# Fitting a minibinder to a Clp ATPase C-terminal domain

How does a small protein grip a surface where greasy and charged side chains sit side by side? That was the problem posed by this bacterial Clp ATPase C-terminal domain-containing protein, whose helices presented leucines and a tyrosine among acids and histidines. Every structure here was modelled, and every effect on binding was calculated rather than measured.

Target: MELSALTVEDYKRILTQPEHAITKQYAALLKTDNILLQFTDDALTAIAQYAYQANETSENIGARRLHTIMENLLEDISFNAGGDYPLTKVEVDEAYVREHVSKAYKDEDLQRFIL

Starting 63-residue binder: PTVREVTIVLVSLLRATGSPYLRKEYLREGLYAFMRVAEETTDERERELAYRAGFEAMKLRAQ

The predicted pose of the binder on its target:
Amino acid sequence: MELSALTVEDYKRILTQPEHAITKQYAALLKTDNILLQFTDDALTAIAQYAYQANETSENIGARRLHTIMENLLEDISFNAGGDYPLTKVEVDEAYVREHVSKAYKDEDLQRFIL
Amino acid sequence: PTVREVTIVLVSLLRATGSPYLRKEYLREGLYAFMRVAEETTDERERELAYRAGFEAMKLRAQ
């Protein structure tokens, strides 16, 4: 039996299954400002795929990378948040993830040439 | 640590640095620290304060 590094499905489980998983923590954080954050299953898969592909080696760095992905995805939402409005439902779907992760990936490639 | 303690340390670090890079890193670490307080506390009032402080750190970092 071969033992491999974390799979996409492993990252997906890390995103959601612990009681205080990253997705639950960010949802609780945004809820303080009346934002109901929800992720589709396809969105979670896309996030996990990006983390798998971007992760170079370390599991500790990998976990931090999941937080960075989440911060990037939610930046526009947190910037535009309004505390006095009725509950605002924000659903993150696969298209949203691909748009924001793809943009970040392209910017990172450009930064490699500038560094 | 409590929300108050994390806040005092974070504010001190932000005041001490003129580096935009370090400011963003301190705010990110502050966000994670507040989220950890929220995870570990048994006091619901403290948990709410931690999530609110975490959200503010996230907003400041996004600027």

Swaps always refer to the binder, which met the target through helix 2 (including positions 28 to 39) and helix 3 (including 48 to 62).

## The rim and the leucine patch

The first design combined E39->Q, E48->D, R52->E and R61->L. The original residues respectively touched target H20, grazed T32, rested on T32 and formed a salt bridge with E71. Predicted binding was reduced, with no reliable pose. Removing two arginines may have suited this partly acidic surface poorly.

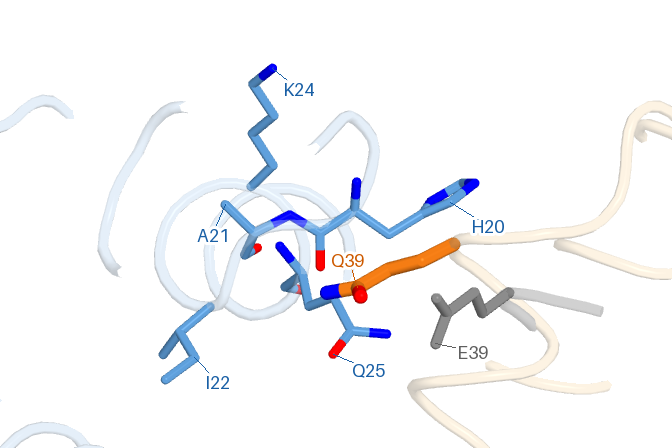
E39->Q overlaid on the earlier pose near target H20 and Q25, with the old side chain gray, the new orange and the target blue. Throughout, dashed lines are the polar contacts of just the one model drawn; only those that persist from model to model count as bonds in the text.

Next, E39->R altered the contact with target H20, while F55->Y changed a helix 3 ring lying against target L29, L30, D33 and S78. The pair was predicted to be deleterious. The binder's placement became uncertain, and neither swap could be singled out.

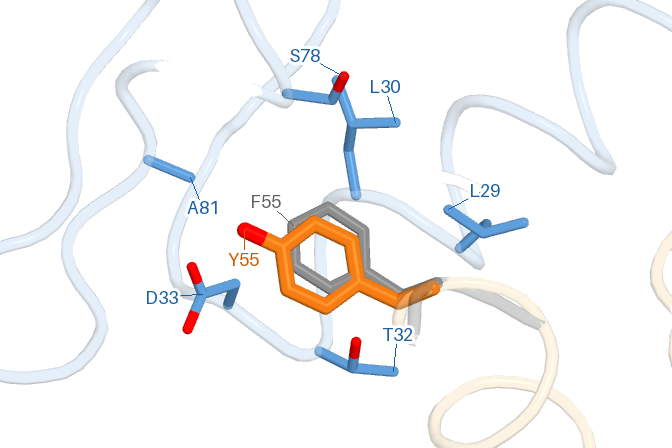
F55->Y overlaid on the earlier pose near target L29, L30 and D33.

## Helix 2 and target Q25, L29 and E71

Another design carried R28->H, M35->V, Y51->T and K59->Q. R28 had paired with target E71, M35 had covered Q25, Y26 and L29, Y51 had met A28 and L29, and K59 had brushed S78. These swaps were predicted to destabilize the complex, and no clear pose emerged. Perhaps the shorter side chains could not span the interface.

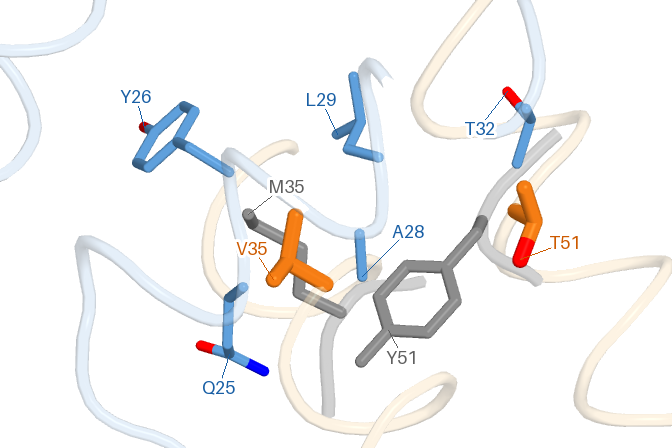
M35->V and Y51->T overlaid on the earlier pose near target Q25, A28 and L29.

R28->L removed the charge facing target E71, and R52->K changed the contact with T32. Predicted binding fell, without a dependable model. An uncompensated loss of the salt bridge was one possible cause.

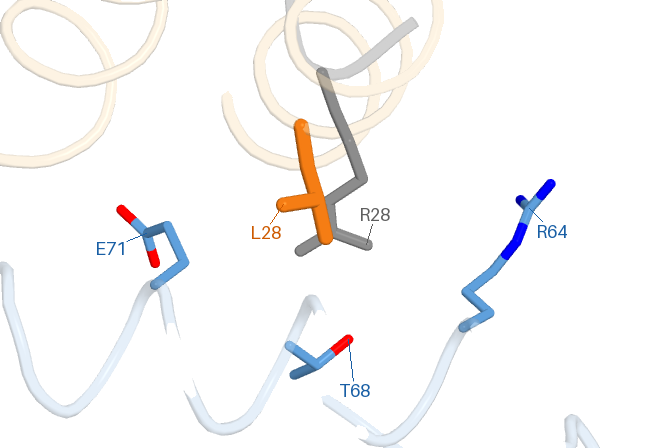
R28->L near target R64, T68 and E71.

L31->K and M35->V replaced two residues lying on target L29. The combination was predicted to be deleterious and left the docking unresolved. A charge and a short, branched side chain may have covered that leucine poorly.

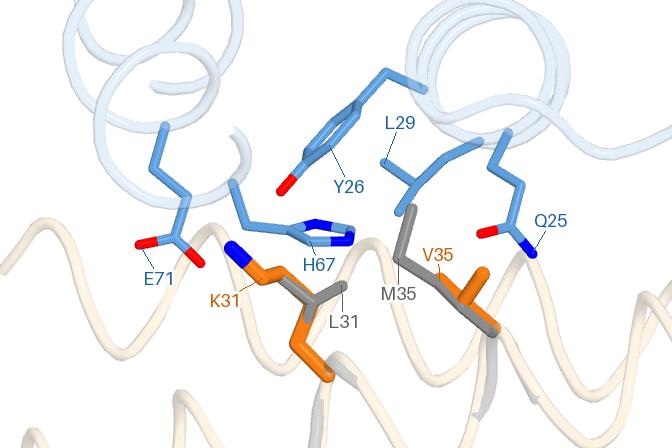
M35->V and L31->K overlaid on the earlier pose near target Y26, L29 and E71.

M35->F and M58->N exchanged two methionines that shared target Y26, with M58 also reaching L74. Predicted binding was reduced, and no trustworthy pose remained. Small, polar asparagine was plausibly a poor partner for those hydrophobic residues, though the rigid phenylalanine could also have interfered.

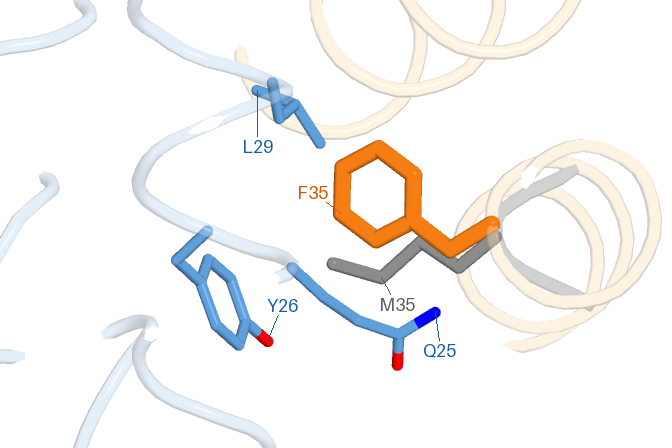
M35->F overlaid on the earlier pose near target Q25, Y26 and L29.

## Both helices and the central surface

E29->L changed a residue without steady contacts, alongside E39->Q at target H20, F55->H at L29 and L30, and A62->D at E75. Together they were predicted to destabilize the complex, whose arrangement became uncertain. Aspartate beside a glutamate might have been repelled.

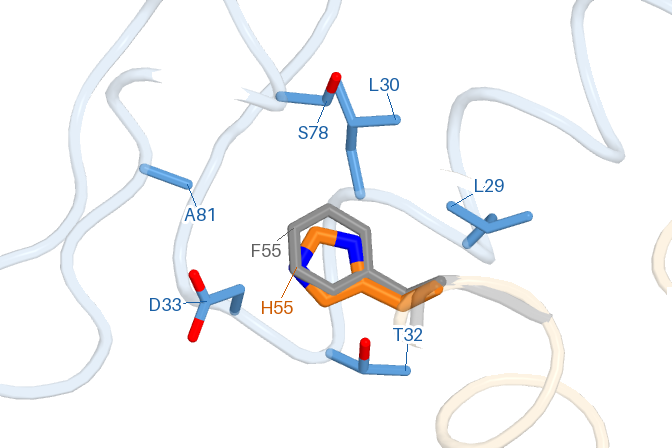
F55->H overlaid on the earlier pose near target L29, L30 and D33.

L31->Y enlarged a contact with target L29, while Y32->F altered a tyrosine that lay on H67 and hydrogen-bonded to E71. Predicted binding dropped, with no convincing pose, so the start remained the best design so far. Phenylalanine lacked the hydroxyl for that bond, which may have mattered.

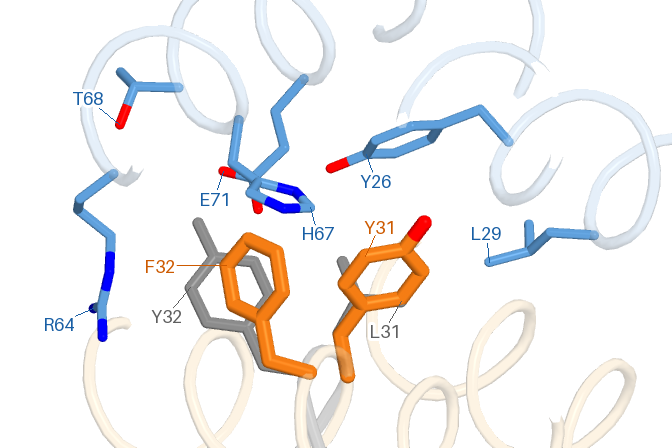
Y32->F and L31->Y overlaid on the earlier pose near target L29, H67 and E71.

F55->I and M58->W changed neighbours on helix 3, one over target L29, L30, D33 and S78, the other over Y26 and L74. Predicted binding was greatly improved, and both swaps were carried forward. W58 spanned target Y26, L29, L30, L74 and F79, while I55 touched L29, L30 and F79. Binder K59 gained a salt bridge to D33 and a contact with F79. The broad indole probably filled the hydrophobic surface better, perhaps with room freed by the smaller isoleucine.

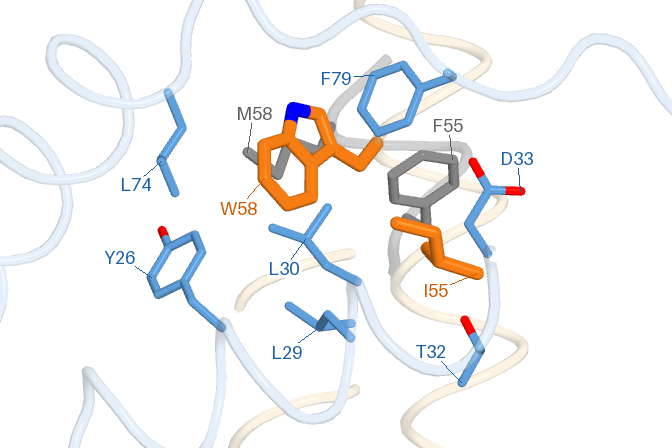
F55->I and M58->W near target Y26, L29, L30, L74 and F79.

## The edges at target Q25 and D33

On that new background came E39->V, at target H20, and Y51->F, at Q25, A28 and L29. The pair was predicted to be strongly deleterious, and the pose could not be established. Both swaps removed polar groups, but the contacts offered no firm explanation.

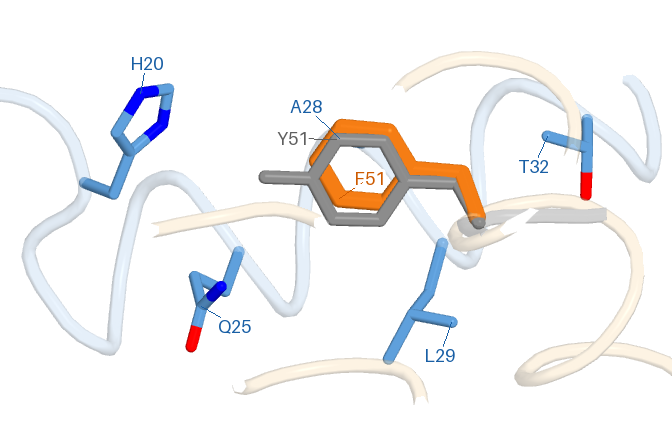
Y51->F overlaid on the earlier pose near target Q25, A28 and L29.

E39->R returned at the target H20 contact, now with I55->R at L29, L30 and F79. These were predicted to stabilize the complex, giving a new best design so far. R39 kept H20 and hydrogen-bonded to Q25. R55 lay along L29, formed a salt bridge with D33 and hydrogen-bonded to S78, including its backbone. Binder W58 gained S78, although it and K59 lost F79. Arginine likely suited this boundary because its hydrocarbon stem could cover leucine while its charged tip reached polar partners.

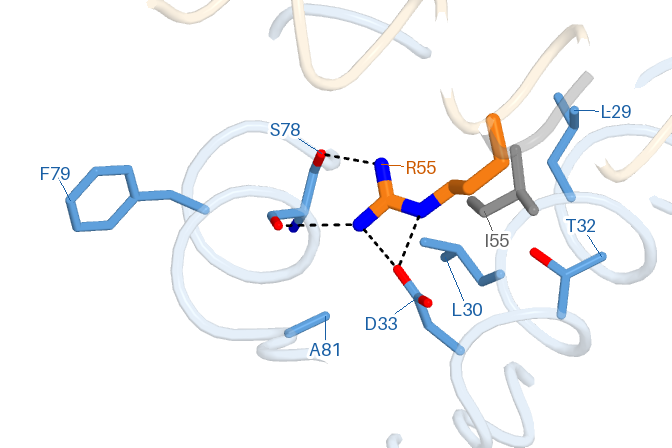
I55->R near target L29, D33 and S78.

## Helix 3 over target L29

Y51->W replaced a ring that now hydrogen-bonded to target Q25 and covered A28 and L29, and G54->A added a methyl where glycine grazed L29. Predicted binding was sharply reduced. W51 kept the packing without the hydrogen bond, and A54 still only grazed L29. Binder M35 lost Y26, L29 and its backbone hydrogen bond to Q25, outweighing, it seemed, gains by R28 at T68 and W58 at E71. The combined bulk may have displaced helix 2.

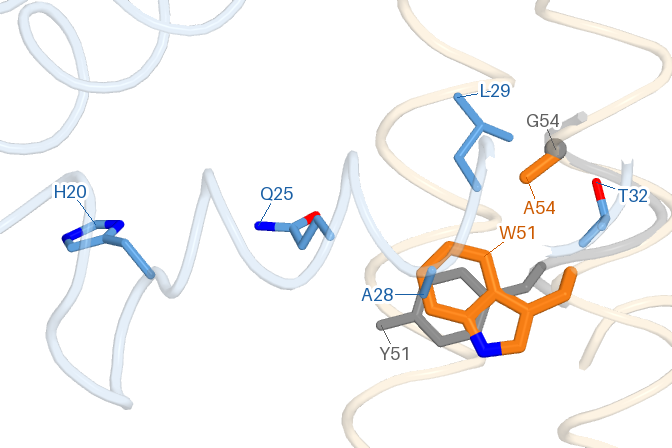
Y51->W and G54->A near target Q25, A28 and L29.

W58->I shrank the residue spanning target Y26, L29, L30, L74 and S78, while K59->L removed a salt bridge to D33. This was predicted to destabilize the complex severely, leaving no credible pose. Lost surface coverage and lost charge pairing could both have contributed.

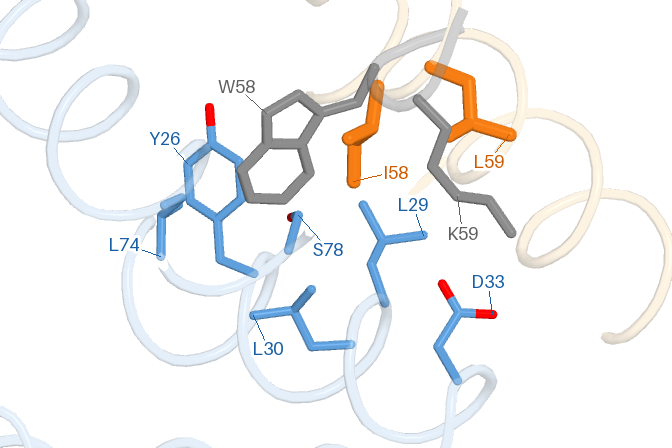
W58->I and K59->L near target Y26, L30, D33 and L74.

Y51->L and W58->L replaced the rings over target Q25 and A28, and over Y26 and L74, both of which also touched L29. The predicted effect was highly deleterious. L51 retained only A28, and L58 merely skimmed L30 and S78. Helix 2 lost contacts too, although binder R61 and A62 regained E71 and E75. Leucines were apparently too small to replace the rings.

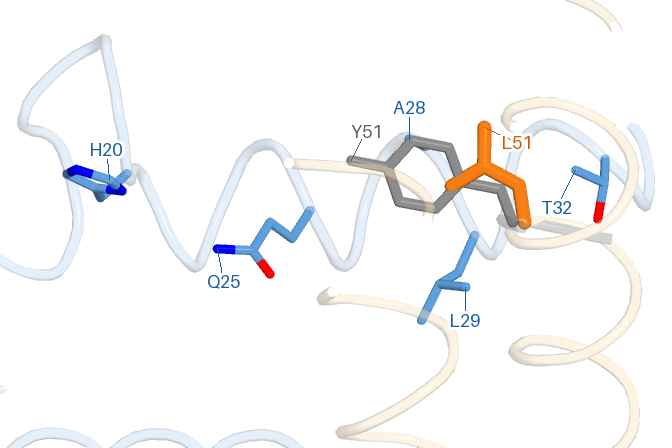
Y51->L near target Q25, A28 and L29.

## The face toward target H67 and E71

R28->Y, Y32->A, M35->Q and K59->Y came together. R28 and Y32 had contacted target E71, Y32 and M35 had touched H67, M35 had also covered Q25, Y26 and L29, and K59 had paired with D33. Predicted binding fell steeply, with no settled pose. Stripping the Y32 ring and the K59 charge may have loosened both helices.

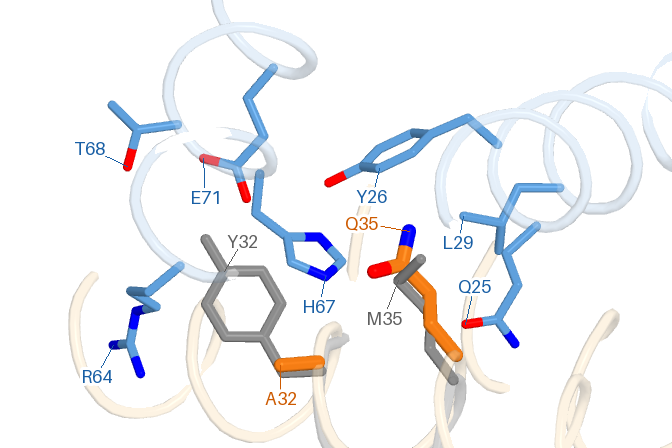
M35->Q and Y32->A overlaid on the earlier pose near target Q25, L29, H67 and E71.

L13->R changed a helix 1 residue without steady contacts, joined by R28->Y at target E71, L31->Q at L29, and Y51->W at Q25, A28 and L29. The set was predicted to be beneficial and was kept. R13 still made no steady contact, and Y28 only brushed R64 and E71. However, Q31 hydrogen-bonded to E71, which also gained packing from binder W58 and a salt bridge from R61. These gains may have offset the lost hydrogen bonds from M35 and position 51 to Q25, and the approach of binder E56 to the like-charged D33. W51 packed as before, so its earlier setback probably depended on context, possibly A54.

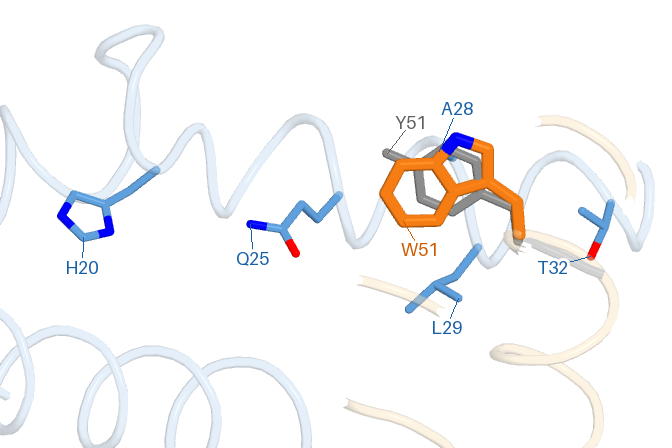
Y51->W near target Q25, A28 and L29.

## What the target wants

That design was the overall best, with a confidently modelled interface and predicted binding greatly improved over the start.

Its sequence: PTVREVTIVLVSRLRATGSPYLRKEYLYEGQYAFMRVARETTDERERELAWRAGREAWKLRAQ

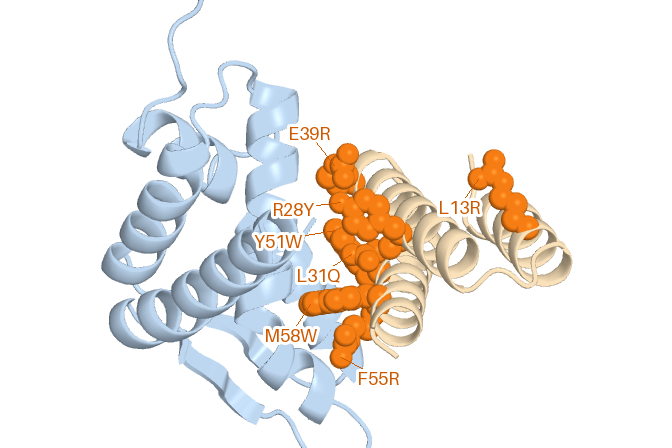
The whole final complex, with the target pale blue, the binder pale orange and side chains changed from the start as orange spheres.

The predictions favored a large aromatic centre, with binder W58 over target Y26, L29, L30 and L74, flanked by a ring at 51 and methionine at 35 on Q25 and L29. Around it they favored long polar side chains: binder R55 and K59 at target D33, Q31 and R61 at E71, and R39 at Q25. Binder Y32 supplied a ring against H67.

They disfavored designs that shrank 35 or 58, replaced Y32, removed the K59 charge, or paired W51 with A54. Because swaps always came in groups, these preferences remained inferences about combinations.